# Fitting a minibinder to a TerB family protein

How does a binder cover a small nonpolar patch when charged groups crowd its edges? Burying hydrocarbon is generally favorable, but stripping water from a charge is costly unless a partner takes its place. A helical site on the TerB family tellurite resistance protein from Moorena poses this problem, with alanines, a leucine and a tyrosine set among glutamines, aspartates and arginines.

Target sequence: MNTNKTLLAFLLALSDLDTPLSKAENKMLAEIGDQLDAQPLAWERYTKPKLLEMIAANPKLNQRYQSYYKQLDTTVDIPPDYIPTEAEIQPVNTPSRTSIMRGHKPKSSPTSYDQQINNIVIVVSRTEQPEAAVKQLPLEKLKQFLGTSKK

Starting minibinder, 94 residues: DELKELFKKFKGFKKIKDFLELDEEKAIYFLIFEYEGETLYLNSEIVGEKSYRFKIIRRGKKLVSETFDVEKDEIYELIKKFLGEDDLEEILNQ

The predicted pose of the binder on its target:
């Protein structure tokens, strides 16, 4: 099963950040979240390069990102219960949009693993302080799991 | 198909920031419009015999995010709602 290591490494790195993102970084992250929400299939060709550019421009974020990405790259499979659930992201979610449903709307996809990682990034990206919002998520099990594989 | 030809016309429209053709057979397109400090994201896909799914995200002063499953004859009214009649007419006349 393929895991979006880039997004997950980014979330973990963001959770370790001890300084606020700049206004420009907040704007870029909000756009990335909008693109993930609008069209997940554009990730590899369009949205991923923009995220990597933002990360690369922030040395502290990039240092943590590269470390987590390396740990994720050497890890076989991440247990699903280490990924925050929809209920666990509920306190961070800000209802600021209007939805209009016309016609038939299909139920959610069965591929919840990468979709849930996308959802977390979308929700976090829409907060005023994403670095603070991500710390409210239960990521400690995952960080500990990755730390033991480092040895 | 008329929708496929419509989306090809979007490629030449002056307010397009980017256009990606992700799957021509399933009519999966991703369009990014940028104008007057706002960004509009529009994507489409075929989800049934006569049904299309549109996801529209507009970021201005407020975020508006909407998903629509519409039939073919409802598509132009949906696009007009988010692009406006003048812009839609300009696209159609290309």

The structures here are computed, so read every effect on binding as a prediction rather than a measurement.

The binder lays its beta strands across target A38, Q39, L41 and A42. Target D34 and D37 form an acidic edge, while target R45 and Y46 meet the binder's first strand. Each variant is compared with the baseline, the best design so far, and all substitutions are in the binder.

## The central patch and the flanking loop

Does F30V do anything to binding at all? Yes, it is predicted to weaken it. Binder F30, on strand 2, rests against target Q35, A38, Q39 and A42. With valine, the model finds no reliable placement for the binder. A short, branched side chain probably cannot cover the surface that the ring does.

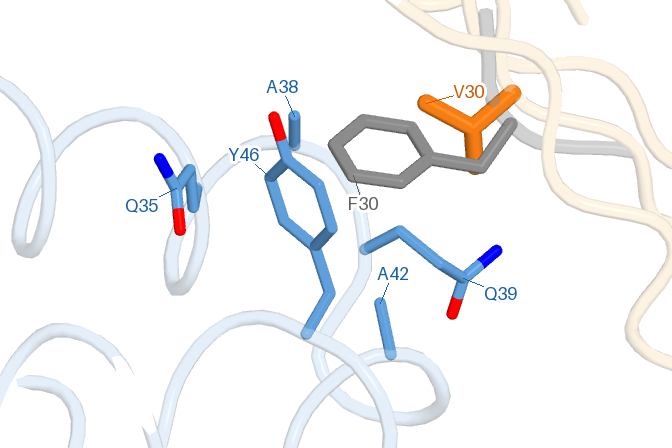
F30V beside target Q35, A38, Q39, A42 and Y46, with the old side chain in gray, the new one in orange and target residues in blue. The close-ups each come from a single predicted structure, whose polar contacts are dashed; a bond that most other predictions lack is treated as absent in the text.

Up, down, or flat: predicted binding after F30R? Sharply down. The same ring is removed, and again no dependable complex emerges. Arginine has ample length, but it would bring a charge up against target A38 and A42, which cannot compensate it. This suggests that nonpolar character matters here as well as size.

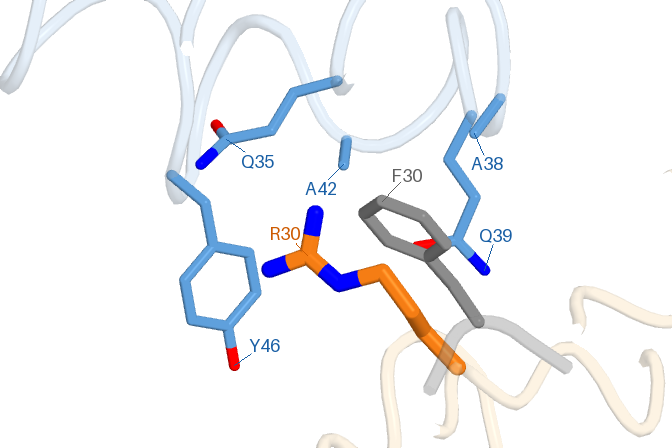
F30R beside target Q35, A38, Q39, A42 and Y46.

True or false: T67W makes the design a weaker binder. True, it is predicted to become weaker. Binder T67, on strand 5, only grazes I100 and M101 in a target loop, and the variant's docking is uncertain. A bulky indole may crowd the loop or disturb the strand, though such faint contacts cannot settle the cause.

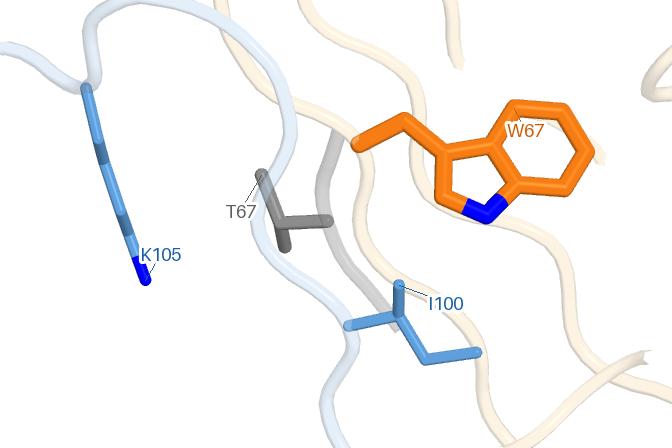
T67W near target I100 and K105, with the variant laid onto the earlier design's pose.

Will Y41Q let the binder engage the target more strongly? No, much less strongly in the model. On strand 3, binder Y41 lies across target D34, Q35 and A38; the glutamine variant has no convincing bound arrangement. Glutamine can still form hydrogen bonds, so the missing ingredient is probably the broad, rigid ring.

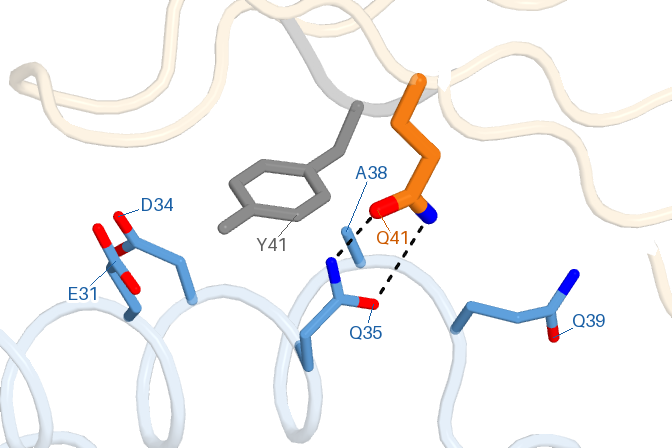
Y41Q beside target E31, D34, Q35, A38 and Q39.

## The acidic edge and the tyrosine flank

Does I57L change binding at all? Yes, predicted binding strengthens, and this variant becomes the baseline. Both side chains reach from strand 4 to target D34, D37 and A38, while binder F30 loses its contact with target Q35. Leucine's different branching may fit better, but the contacts alone do not explain the gain.

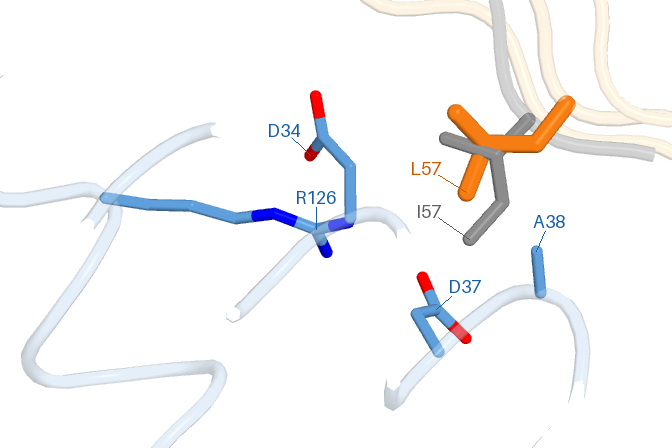
I57L beside target D34, D37, A38 and R126.

Is binding up, down, or flat after E21S/F30L/I32Q/D69G? Far down, by prediction. In the baseline, binder E21 makes a backbone hydrogen bond to target R45, and binder F30 covers target A38, Q39 and A42. Binder I32 leans on target Y46, while binder D69 skims the target loop at R102 to H104. The variant cannot be placed with confidence. Losing the ring is a plausible contributor, given the earlier substitutions there, but no single change can take the blame.

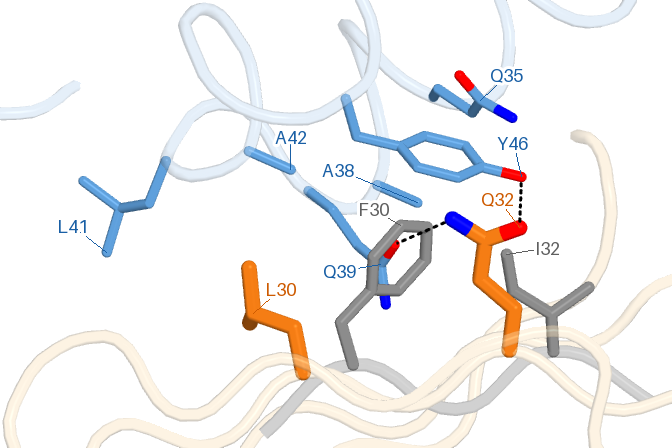
F30L and I32Q beside target Q35, A38, Q39, L41, A42 and Y46.

True or false: D18P weakens the binder's hold. True, the predicted hold is weaker. Binder D18, on strand 1, both touches target Y46 and hydrogen bonds to it. Proline keeps the touch, but its side chain cannot make the bond. Binder I32 also gains target Q35, while binder F30 loses target A38, so the cost may lie in the missing bond or the altered packing.

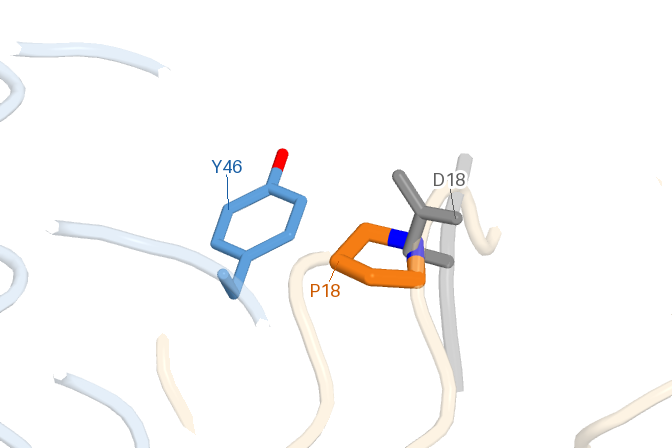
D18P beside target Y46.

Will R59G help the binder engage more strongly? No, less strongly, the model predicts. Binder R59, on strand 4, forms a salt bridge with target D34, although it also sits near the positive target R126. Glycine hardly reaches that aspartate. The binder shifts, separating its L57 from target D37 and its L63 from target R126. The salt bridge appears to be worth more than the nearby repulsion costs, and glycine may also loosen the strand.

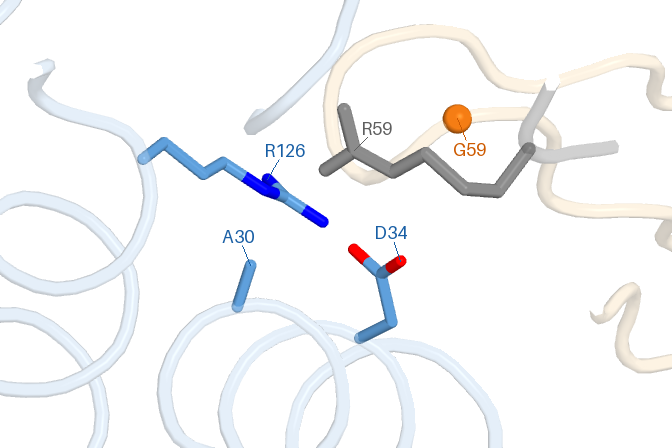
R59G beside target A30, D34 and R126.

Does L57V/D86E do anything to binding? Not really, it is predicted to be neutral, and the baseline stands. Valine meets target D34, D37 and A38 just as leucine does, and binder position 86, on helix 3, has no lasting target contact in either form. Binder F30 picks up target Q35 and Y46. Binder S65 gains a hydrogen bond to target D37, while binder K55 loses its bond to that residue's backbone. These exchanges may roughly cancel.

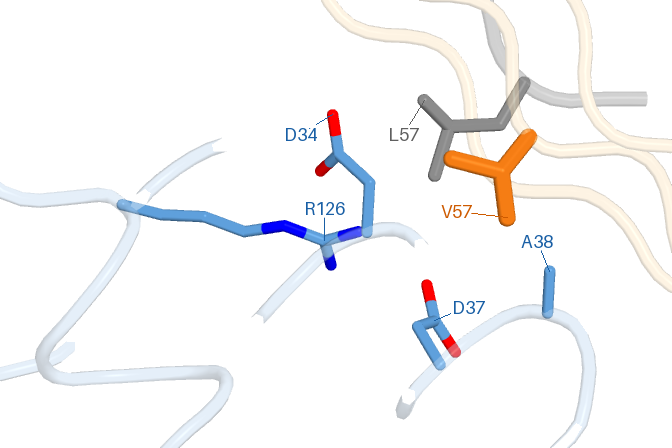
L57V beside target D34, D37, A38 and R126.

Up, down, or flat: binding after D18P/N43A/L57V/K61E? Up in the prediction, so all four substitutions enter the baseline. Binder P18 again touches target Y46 without a hydrogen bond. On strand 3, binder N43's hydrogen bond to the backbone of target A38 gives way to alanine resting on target Q39. Binder V57 keeps leucine's partners, and loop position 61 makes no steady contact before or after. Binder S65 gains a bond to target D37, and binder F30 trades target A38 for Q35.

D18P is unfavorable alone and L57V is part of a neutral pair, so the gain may come from N43A, K61E or the combination. A substitution that costs something alone can still belong to a better design.

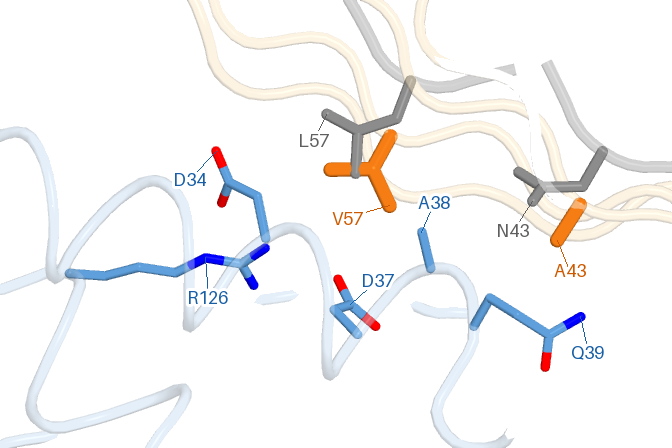
L57V and N43A beside target D34, D37, A38, Q39 and R126.

## The binding face and its supporting structure

True or false: E71S/F82Y makes the design a weaker binder. False, it is predicted to become stronger, and both substitutions join the baseline. Neither binder position 71, in a loop, nor 82, on helix 2, keeps steady contact with the target before or after. The contacts offer no explanation, though an effect on the binder's own fold is possible.

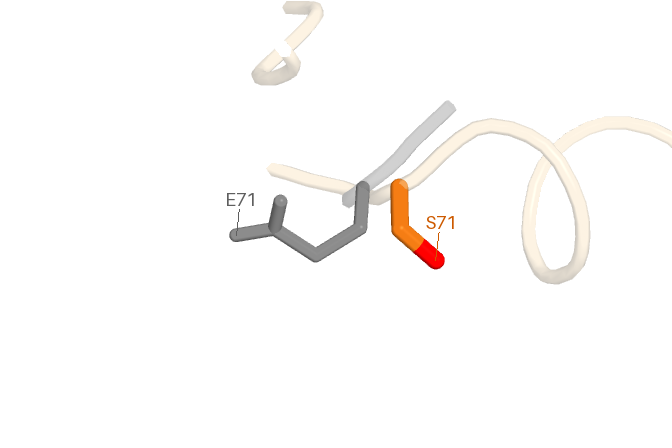
E71S, with the old binder laid onto the new pose and no target residue close enough to draw.

Will L20A/F30L/K55E/R59N let the binder grip more strongly? No, its predicted grip is far weaker. In the baseline, binder L20 touches target Y46, and binder F30 covers target Q35, Q39 and A42. Binder K55 and R59 form salt bridges with target D37 and D34, respectively. The variant yields no trustworthy complex. It shrinks nonpolar side chains, removes both positive partners and puts a negative charge by the acidic edge, any of which could contribute.

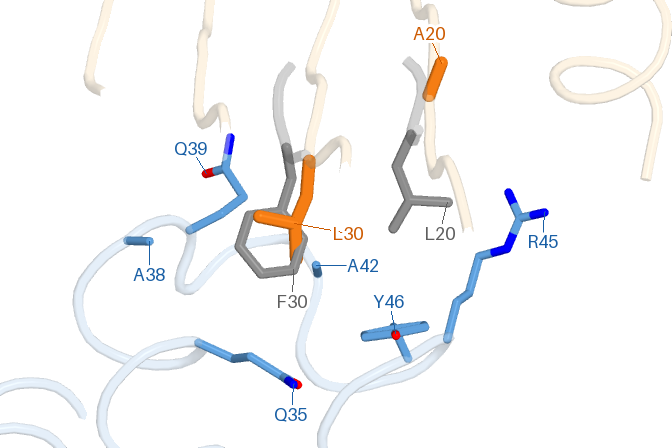
F30L and L20A beside target Q35, A38, Q39, A42, R45 and Y46.

Does F13N have any effect on binding? Yes, it greatly weakens predicted binding. Binder F13 lies in a loop with no persistent target contact, yet with asparagine the binder's placement becomes uncertain. The ring may help hold the binder's own structure together, something the target contacts cannot show.

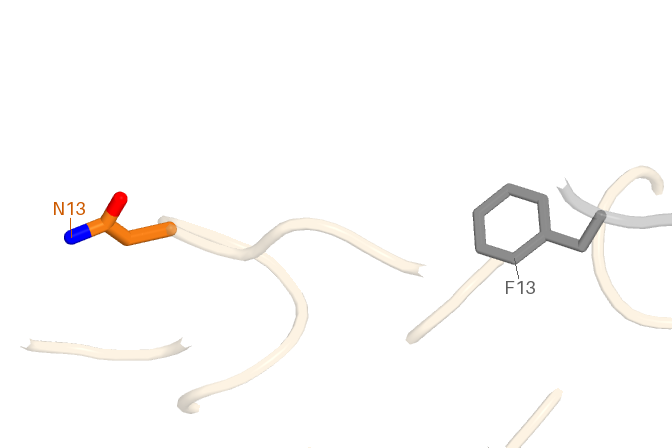
F13N, with the variant laid onto the earlier design's pose and no target residue close enough to draw.

Does binding go up, go down, or stay flat with Y29S? It goes steeply down in the model. Tyrosine and serine at this strand 2 position both merely brush target Q39. Elsewhere, binder E21 loses its backbone hydrogen bond to target R45, while binder F30 gains target Y46. The binder's tyrosine may therefore act indirectly, bracing the strands that meet the target.

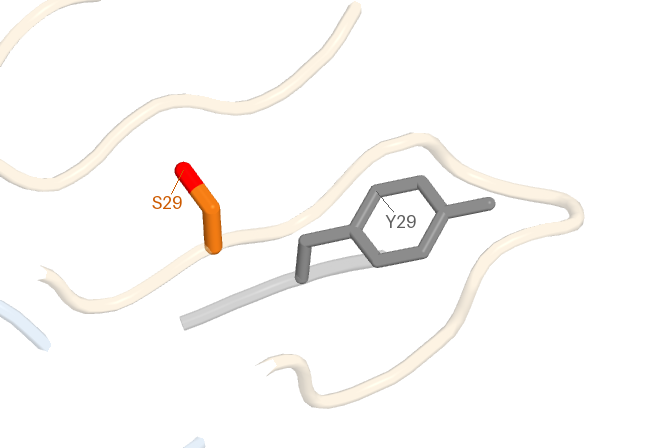
Y29S, with no target residue close enough to draw.

True or false: K62T/D73E leaves the design a weaker binder. True, it is predicted to be much weaker. Binder K62, in a loop, has no stable partner on the target, whereas threonine reaches target I100. Binder position 73, on helix 2, makes no steady contact either way. Binder Y29 and S44 gain backbone hydrogen bonds to target Q39, and target Y46 exchanges binder L20 for binder F30. These changes do not readily explain the drop, and they show that added contacts need not improve a design.

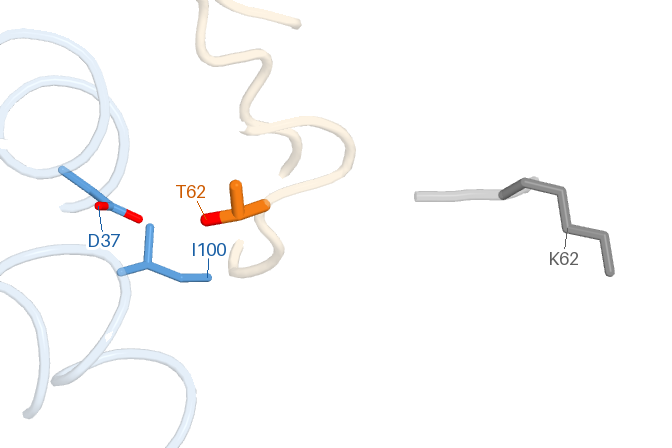
K62T near target D37 and I100, with the old binder laid onto the new pose.

Will A43L let the binder engage the target more strongly? No, far less strongly, according to the prediction. Binder A43 sits against target Q39, and with leucine no reliable docking is found. Since both alanine and asparagine are accommodated here, leucine's bulkier, nonpolar fork probably fits poorly so close to the target's backbone.

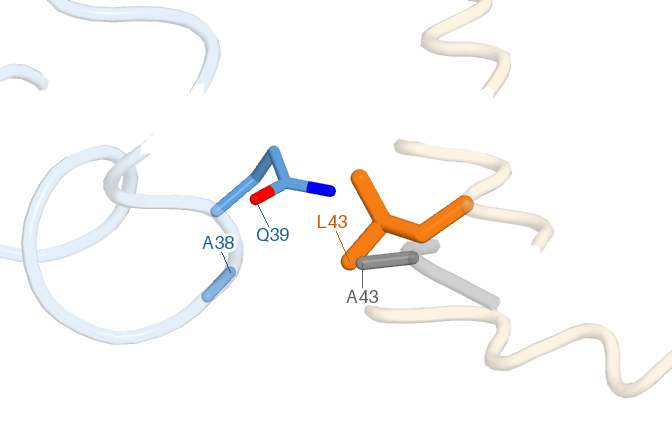
A43L beside target A38 and Q39.

## The whole interface

The best design overall is the baseline established by E71S/F82Y. Relative to the start it carries D18P/N43A/I57V/K61E/E71S/F82Y. Its predicted binding is far better, and its interface is modeled with confidence.

Final sequence: DELKELFKKFKGFKKIKPFLELDEEKAIYFLIFEYEGETLYLASEIVGEKSYRFKIVRRGEKLVSETFDVSKDEIYELIKKYLGEDDLEEILNQ

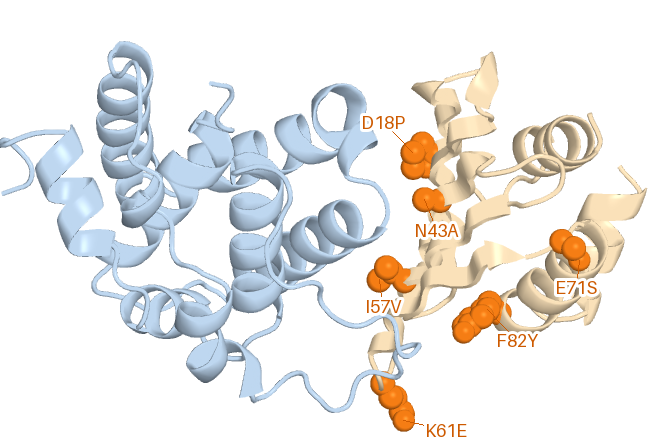
The final complex, with the target in pale blue, the binder in pale orange and side chains that differ from the start as orange spheres.

The predictions favor aromatic rings at the center, with binder F30 over target Q35, Q39 and A42, and binder Y41 over target D34, Q35 and A38. Beside them, they favor a compact residue such as alanine at binder position 43, and leucine or valine at 57.

Along the acidic edge, the favored design pairs binder R59 with target D34, and binder K55 and S65 with target D37, although only the arginine is tested alone. On the other flank, nonpolar binder P18, L20, L22, I28 and I32 cover the surface around target L41, R45 and Y46, and binder E21 keeps its backbone hydrogen bond to target R45.

The predictions argue against a small or charged residue at binder position 30, glutamine at 41, leucine at 43, glycine at 59, tryptophan at 67 and the K62T/D73E pair. They also favor keeping binder F13 and Y29, whose rings seem to matter despite having little or no contact with the target.